Reading a charged, strand-edge epitope: antibody edits against a DUF2442 domain-containing protein

The chemical problem here is a mixed surface. Greasy strand residues lie among acids and arginines, so a binder has to bury nonpolar area and still answer charges of both signs. The target is a DUF2442 domain-containing protein from Sphingomonadaceae, and the binder is an antibody Fv with a heavy chain (HC) and a light chain (LC). Structures and rankings alike are computed: each verdict on binding is a prediction read from a modelled interface, not a measurement. Numbering runs sequentially along each chain as shown.

Target: MIVPLDHTICDVRFERRSLCVELGDGRLLCAPLEWFPILNAAKAGQLDGFEIAGDGLSISWPDLGETVSSDFLLARRTGSEKML

Starting design, HC and LC: VH: DVQLVESGGGLVQPGGSRKLSCSASGFTFSKSRMHWVRQAPEKGLEWVAYIARGGLRQYYADTVKGRFTISRDDPKNTLFLQMTSLRSEDTAMYYCVRESTGSYYDDKDFWGQGTTLTVSS VL: DIVMTQATSSVPVTPGESVSISCRSSKSDLFDDDNSELYWFLQRPGQSPQLLIYRASYRYSGVPDRFSGSGSGTAFTLTISRLEAEDVGVYYCMQRSFRSLTFGAGTKLELK

A model of the two together, with the target as the first chain:
Amino acid sequence: MIVPLDHTICDVRFERRSLCVELGDGRLLCAPLEWFPILNAAKAGQLDGFEIAGDGLSISWPDLGETVSSDFLLARRTGSEKML
Amino acid sequence: DVQLVESGGGLVQPGGSRKLSCSASGFTFSKSRMHWVRQAPEKGLEWVAYIARGGLRQYYADTVKGRFTISRDDPKNTLFLQMTSLRSEDTAMYYCVRESTGSYYDDKDFWGQGTTLTVSS
Amino acid sequence: DIVMTQATSSVPVTPGESVSISCRSSKSDLFDDDNSELYWFLQRPGQSPQLLIYRASYRYSGVPDRFSGSGSGTAFTLTISRLEAEDVGVYYCMQRSFRSLTFGAGTKLELK
């Protein structure tokens, strides 16, 4: 039986110095803010200004000009993926 | 100023249903992560339920799974807790809680004043 | 599942003294021990809980500097120096995970 993959973004939070994203299929992806220089330099209020795209496949920060896709997080992870 | 005002409590018979509301103001409710937390009389605090920004994900304490449903109406700045199959153990003050933003410099929670639910024959 | 333990349920206190309240977690949060999502709340009689300390050691705005938090990993301490009578009430620790909140049972400070 094949479990459907779902790369849509259902939850986003910042855990200390990481961007953490929960996908629709239940996977939790956390990436250090250091991977995203614009986010790493942003003030706290600017990080909260994100929007999840209508298709659910990316997060954008219009005021910062930054976008992060779920596919980017999946493709760029090295070593470990955290599951909750 | 941030305000969270809970309502909808009161007396309910065991097996009954009740819907709690929490009106939010003073912040952008649609961008918030929200919780319900309860406190039984003379007891400690117990987390009940969580709802993500946009309502795309919810989580529940094992003690309420299958009986309680958290929801939100972002245009109306309102959080809800629909409770069914109520038991005497559900008697508590229910607090609406806005979770912090996750940023170190703005990372603080805010709590409402609570609404009391009493489940008694 | 995380269990938060506050081993002491009640501490009689005298204004002016220093008091420490302990909290122990059954396991660390998602990140390393120095960056815990651990919170301290005070609940005065008849009031909702109020935040004192966030992320183990940072004072919430307006909280007097006599309150300090320390610890990491699984062991945390709230210290109140020069305790004042208004500091009585029940102190709760809480650990936030990605999906839930977990509270300790509380430690009551009450005047001798």

In the starting model, HC R57 (CDR-H2) forms a salt bridge with target E22 and hydrogen bonds to the backbone of target G24. HC R53 hydrogen bonds to the backbone of target D48 and F50, HC Y50 bonds to target D11, and HC Y59 to target E22. From CDR-L3, LC F98 covers target D11, R13, C20, E22, L28 and L84, while LC R99 pairs with target E22. Each trial below is compared with the current lead at that point.

1. Trial 1 was LC D32->S, in CDR-L1. It ranked level with the starting design, which stayed the current lead. D32 had no lasting contact with the target, and S32 only grazed target R16. Removing a charge that was doing no visible work probably cost little, even though neighboring LC F31 and S36 lost contacts with target R16.

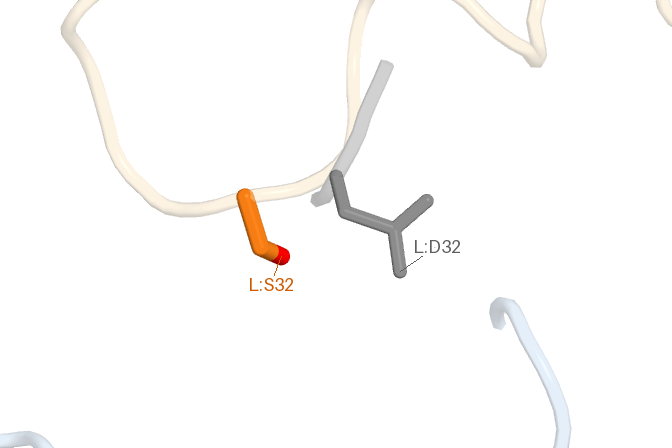
Close-up of LC D32->S, old side chain gray and new one orange, with the old binder laid onto the new pose; target residues would be blue, but none is close enough to be drawn. Here and below, any dashes link polar atoms that lie close in one sampled model; the text counts only contacts that most of the models share.

2. Trial 2 was HC K31->R, in CDR-H1. It ranked higher and became the current lead. K31 had lightly touched target D48 and G49, at a helix; R31 settled firmly against D48. Arginine's larger, still positive side chain plausibly suits that acid better. Elsewhere, LC D34 gained a salt bridge with target R16, while HC S103 and LC L30 lost packing on target A44 and K82.

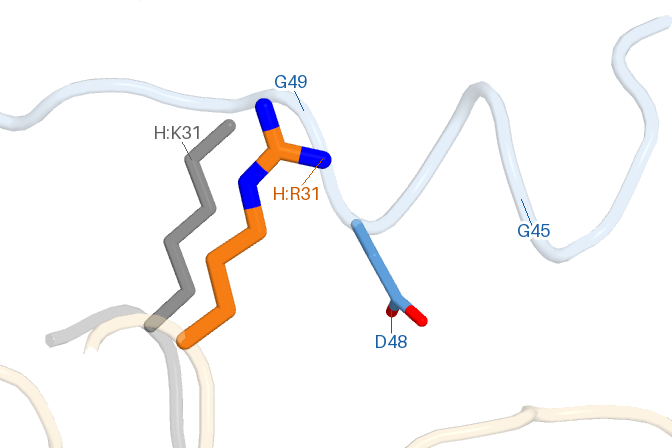
Close-up of HC K31->R with target G45, D48 and G49.

3. Trial 3 combined HC R31->Y/HC R33->A/LC F98->P. It ranked far lower, so the current lead stayed. Y31 still lay against target D48, and also G49. A33 lost everything R33 had made with target V12 and R13, and P98 kept its backbone bond to target R13 but covered only target L28. The likeliest reason is the lost side-chain contact at 33 and 98 together; the trial cannot divide the blame.

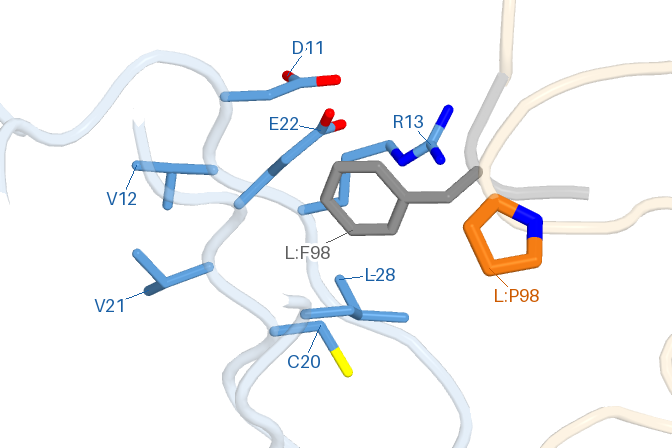
Close-up of LC F98->P with target D11, V12, R13, C20, V21, E22 and L28.

4. Trial 4 was LC N35->D, in CDR-L1. It ranked level, and the current lead was kept. An acid near target R16 sounds helpful, but D35 brushed that arginine as lightly as N35 had. The new charge presumably sat too loosely to matter. LC F31 also lost its packing on target L28, with no visible effect on rank.

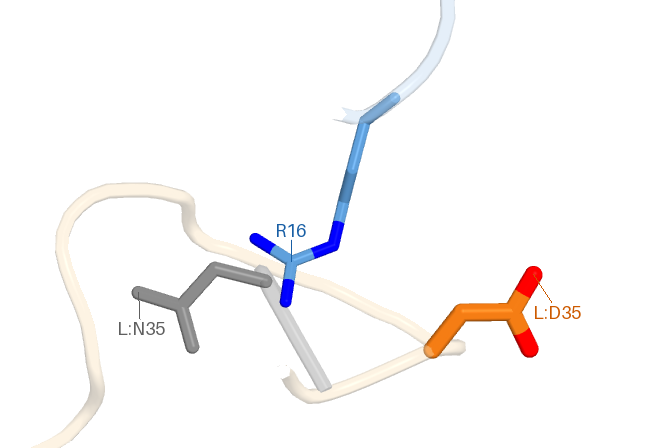
Close-up of LC N35->D with target R16, the old binder laid onto the new pose.

5. Trial 5 combined HC R31->N/HC Y59->W/LC R99->Y. It ranked far lower, and the current lead stood. Before the edits, R31 rested on target D48, Y59 hydrogen bonded to target E22, and R99 held target E22 by a salt bridge and the backbone of target G26 by a hydrogen bond. The model gave no dependable placement for the new side chains, so their contacts cannot be read. Two positive charges facing acids were lost, which may have contributed.

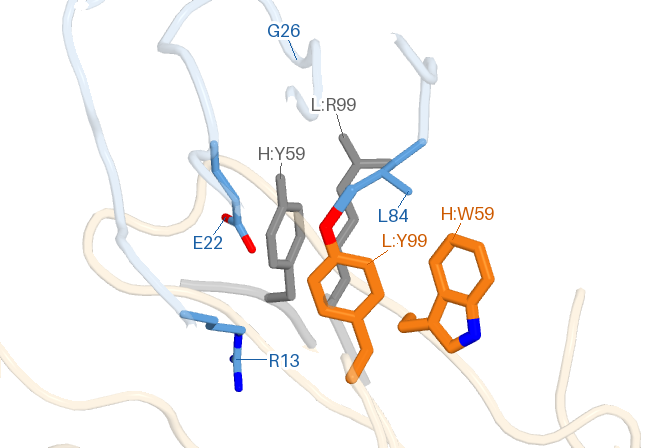
Close-up of LC R99->Y and HC Y59->W with target R13, E22, G26 and L84.

6. Trial 6 was LC S36->D, in CDR-L1. It ranked level, leaving the current lead in place. S36 had no lasting contact, and D36 managed only a light touch on target R16. As with the other acid tried nearby, opposite charge without a firm contact seems to have bought nothing.

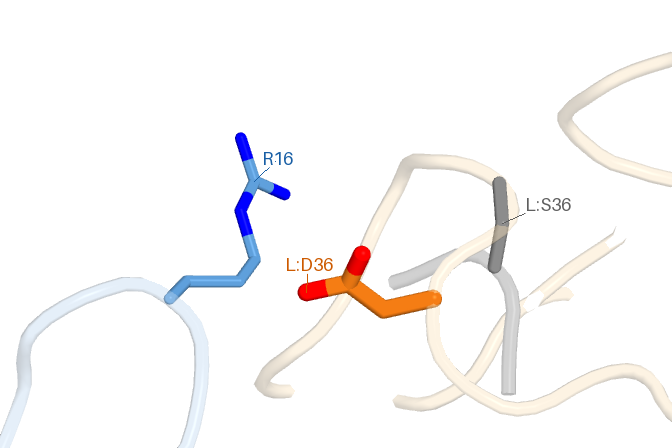
Close-up of LC S36->D with target R16, the old binder laid onto the new pose.

7. Trial 7 was HC L56->F, in CDR-H2. It ranked lower, and the current lead was retained. L56 sat against target C10 on a strand; F56 kept that contact and added target I52. More greasy contact did not help, perhaps because the bulkier ring fits less comfortably, though the contacts do not show this. LC F31 also shifted, from target L28 to R16 and C30.

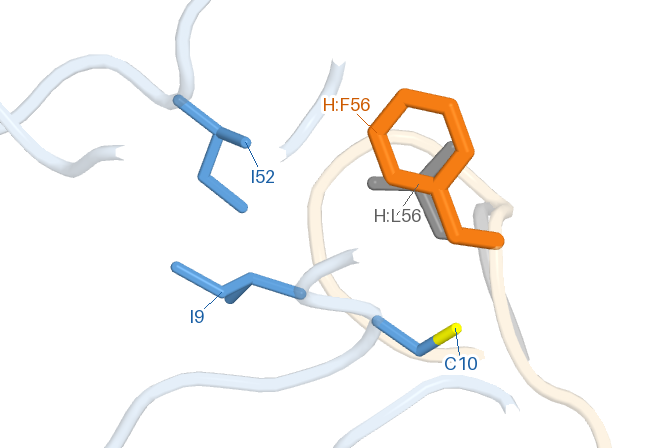
Close-up of HC L56->F with target I9, C10 and I52.

8. Trial 8 combined HC R53->K/HC Y59->W/HC Y104->I. It ranked far lower, so the current lead stayed. K53 kept the hydrogen bond to the backbone of target F50 but lost the one to D48. W59 gave up its hydrogen bond to target E22, and I104 lost a faint touch on target R17. Fewer polar contacts probably hurt, and new packing by LC F31 on target C20 and C30 did not make up for it. No single edit can be blamed.

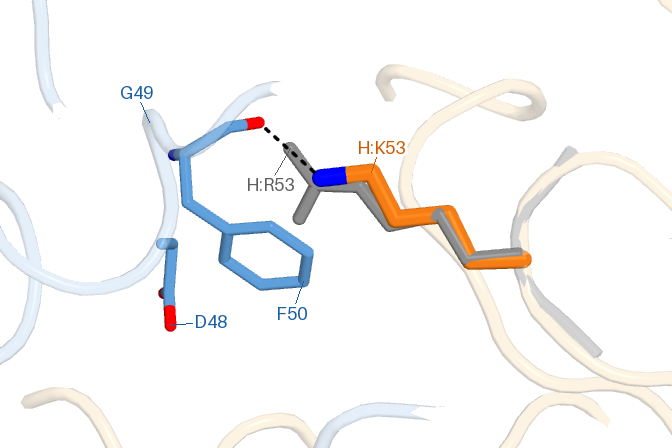
Close-up of HC R53->K with target D48, G49 and F50.

9. Trial 9 combined HC Y50->N/HC R53->K/HC R57->E, all in CDR-H2. It ranked far lower, and the current lead held. Y50 had bonded to target D11, R53 to the backbone of target D48 and F50, and R57 had paired with target E22. None of the replacements was placed reliably. Putting E57 where an arginine had faced an acid would be expected to repel, but the three edits remain entangled.

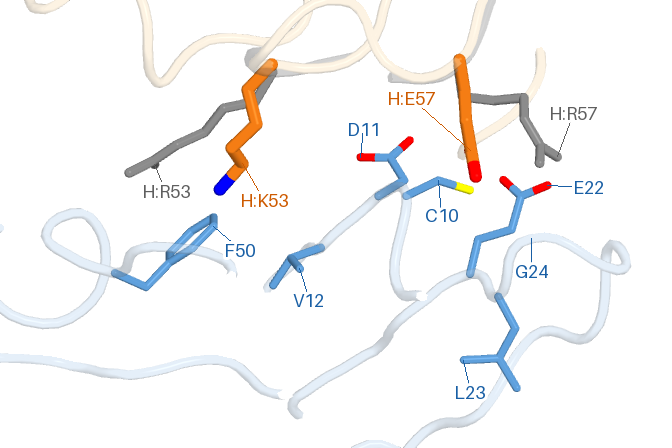
Close-up of HC R53->K and HC R57->E with target C10, D11, V12, E22, L23, G24 and F50, the variant laid onto the earlier design's pose.

10. Trial 10 combined HC G102->A/LC F98->W. It ranked higher and became the current lead. W98 kept the packing of F98 and its backbone bond to target R13, then added packing on target C20 and V21 and a hydrogen bond to E22. A102, in CDR-H3, only skimmed target F14 and A44, where G102 had touched nothing steadily. Tryptophan's larger aromatic surface and added polar group are the likelier source of the gain, though the pair was never separated.

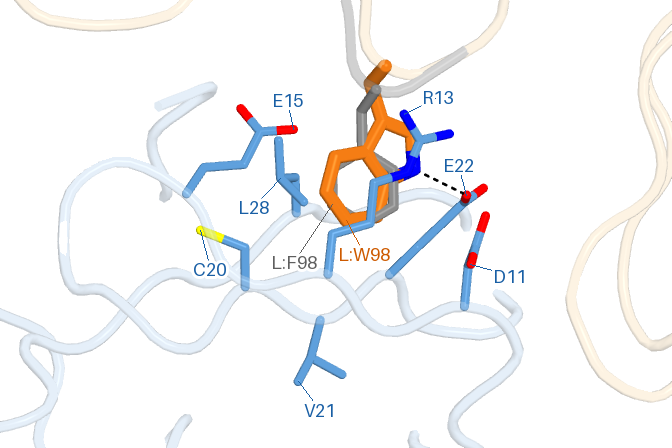
Close-up of LC F98->W with target D11, R13, E15, C20, V21, E22 and L28.

11. Trial 11 was HC R53->L, in CDR-H2. It ranked far lower, and the current lead was unchanged. L53 still packed against target F50 but lost both hydrogen bonds to the backbone of D48 and F50. HC R31 picked up a bond to the F50 backbone, which was not enough. As a lone edit, this one points to the polar end of R53 as the part that matters.

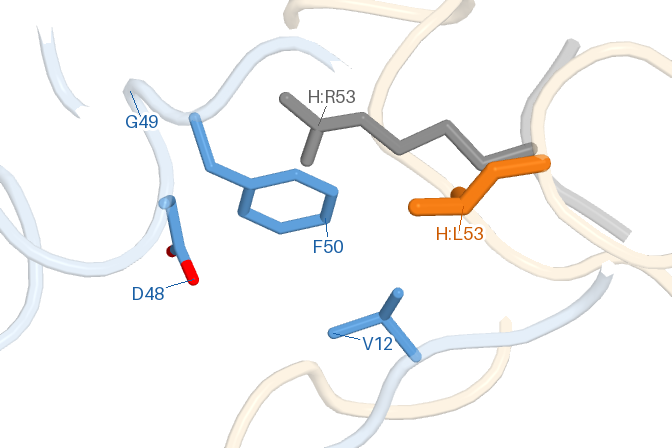
Close-up of HC R53->L with target V12, D48, G49 and F50.

12. Trial 12 combined HC R57->Y/LC D32->E. It ranked far lower, so the current lead stayed. R57 had packed on target C10 and E22, formed a salt bridge with E22 and bonded to the backbone of target L23 and G24; Y57 kept only the C10 packing. E32 moved a faint contact from target R16 to K82. Loss of the positive charge opposite E22 is the probable main cause, though the edits came together.

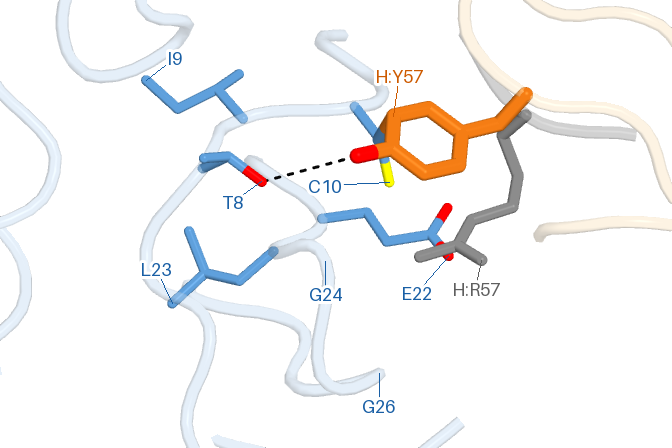
Close-up of HC R57->Y with target T8, I9, C10, E22, L23, G24 and G26.

13. Trial 13 combined HC G55->S/HC T101->P/LC D32->S. It ranked level, and the current lead was kept. S55 touched nothing steadily, just like G55. P101 grazed target D48 as T101 had, and S32 grazed target R16 as D32 had. With contacts this weak before and after, little change is unsurprising.

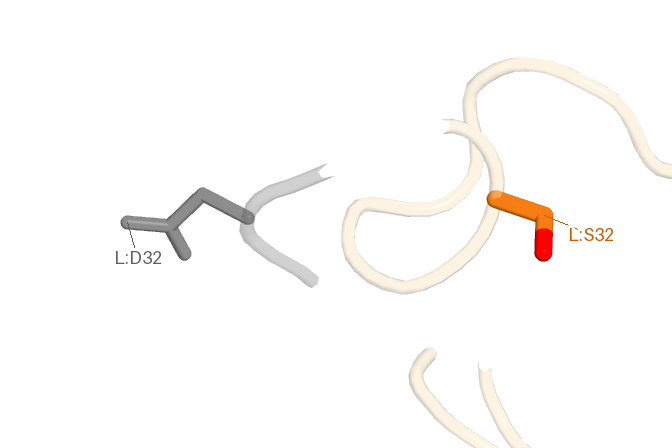
Close-up of LC D32->S, the old binder laid onto the new pose, with no target residue close enough to be drawn.

14. Trial 14 was LC S97->T, in CDR-L3. It ranked level, and the current lead remained. T97 turned a light touch on target R13 into a backbone hydrogen bond, while HC Y104 lost its packing on target R17 and LC F31 its packing on target E15. Gains and losses may simply have offset each other.

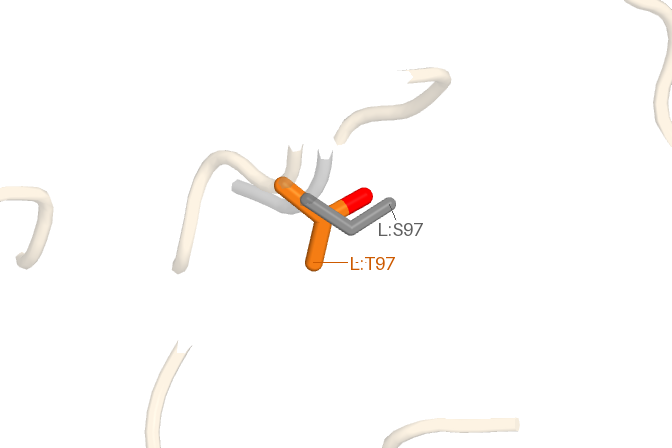
Close-up of LC S97->T, with no target residue close enough to be drawn.

15. Trial 15 was LC L30->V, in CDR-L1. It ranked level, with the current lead unchanged. L30 had packed on target L84; V30 packed on target L28 instead and made a backbone hydrogen bond to target K82. One nonpolar side chain replaced another, which probably explains the small effect.

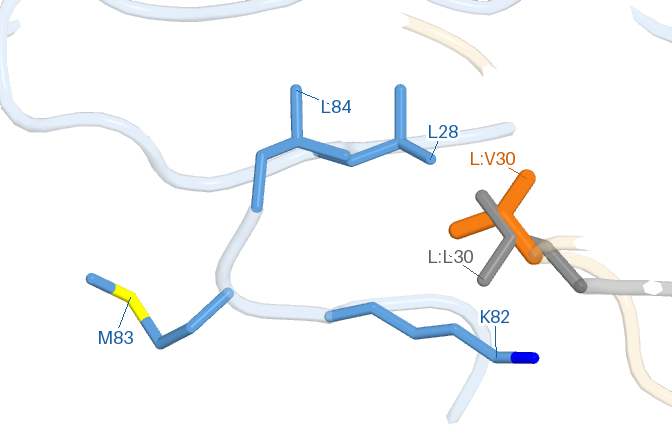
Close-up of LC L30->V with target L28, K82, M83 and L84.

16. Trial 16 combined HC T101->P/LC D34->G/LC R96->K. It ranked higher and became the current lead. The edited residues explain little: P101 still grazed target D48, while G34 and K96 lost faint touches on target R16 and R13. Around them, LC D33 gained a salt bridge with target R16 and HC Y104 packed on target L33, but HC E99 lost its salt bridge with target R13 and HC R33 its bond to the V12 backbone. The contacts give no clear reason, and the credit cannot be assigned.

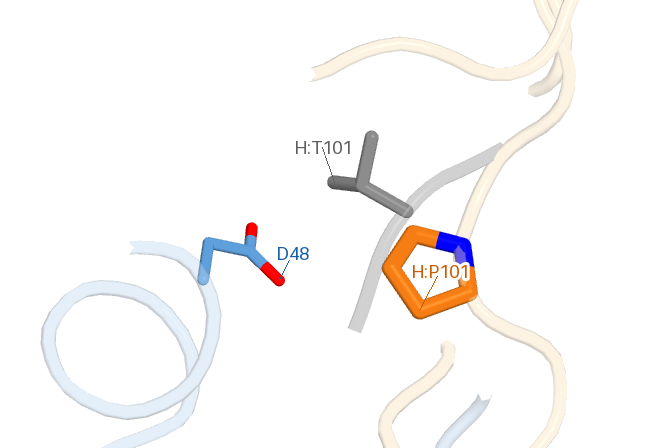
Close-up of HC T101->P with target D48.

17. Trial 17 combined LC N35->D/LC S97->T. It ranked level, so the current lead stayed. Neither position held the target firmly before or after. HC Y104 lost its contacts with target R17 and L33, yet the rank did not move, which suggests those contacts carry modest weight.

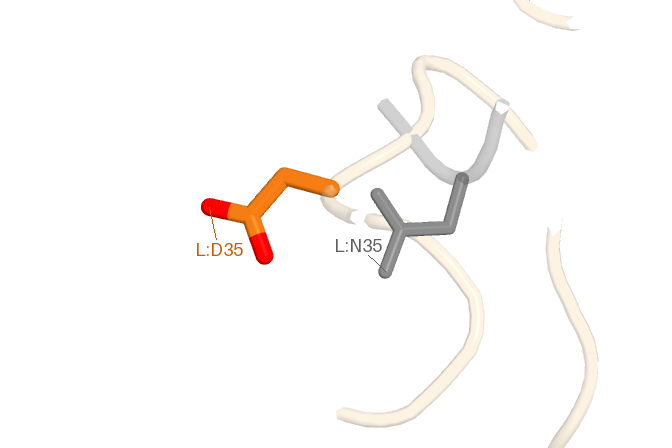
Close-up of LC N35->D, the old binder laid onto the new pose, with no target residue close enough to be drawn.

The best design overall is therefore the one from trial 16, carrying HC K31->R/G102->A/T101->P and LC F98->W/D34->G/R96->K. It is predicted to rank far higher than the start.

Final design, HC and LC: VH: DVQLVESGGGLVQPGGSRKLSCSASGFTFSRSRMHWVRQAPEKGLEWVAYIARGGLRQYYADTVKGRFTISRDDPKNTLFLQMTSLRSEDTAMYYCVRESPASYYDDKDFWGQGTTLTVSS VL: DIVMTQATSSVPVTPGESVSISCRSSKSDLFDDGNSELYWFLQRPGQSPQLLIYRASYRYSGVPDRFSGSGSGTAFTLTISRLEAEDVGVYYCMQKSWRSLTFGAGTKLELK

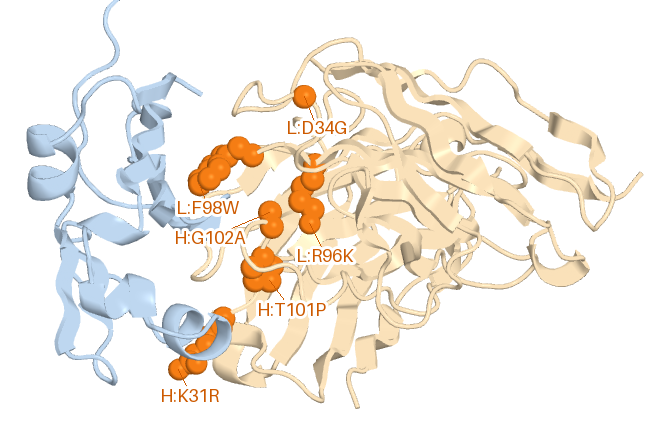
The whole final complex, target pale blue and binder pale orange, with side chains that differ from the start shown as orange spheres.

What this target wants, as far as the predictions go, is a CDR-H2 that answers its polar groups. HC 53 has the clearest case: arginine is favored for its bonds to the backbone of target D48 and F50, leucine alone ranked far lower, and lysine appeared only in combinations that fell. HC 57 also favors arginine opposite target E22; glutamate and tyrosine both came in losing combinations, so that lesson is strong in chemistry but not isolated. HC 56 favors leucine over the larger phenylalanine against target C10. Tyrosine at HC 50 and 59 looks worth keeping, with the same caution about combined edits.

At HC 31, arginine beside target D48 is favored over lysine. At LC 98, a broad aromatic suits the strand surface between target D11 and L28: tryptophan came with a gain, proline with a large loss, neither tested alone. The CDR-L1 positions 32, 35 and 36 tolerated single edits, so adding acids near target R16 is not a dependable route to improvement. Avoid trading the CDR-H2 arginines for greasy or acidic side chains, and avoid assuming that more contact means a better predicted rank.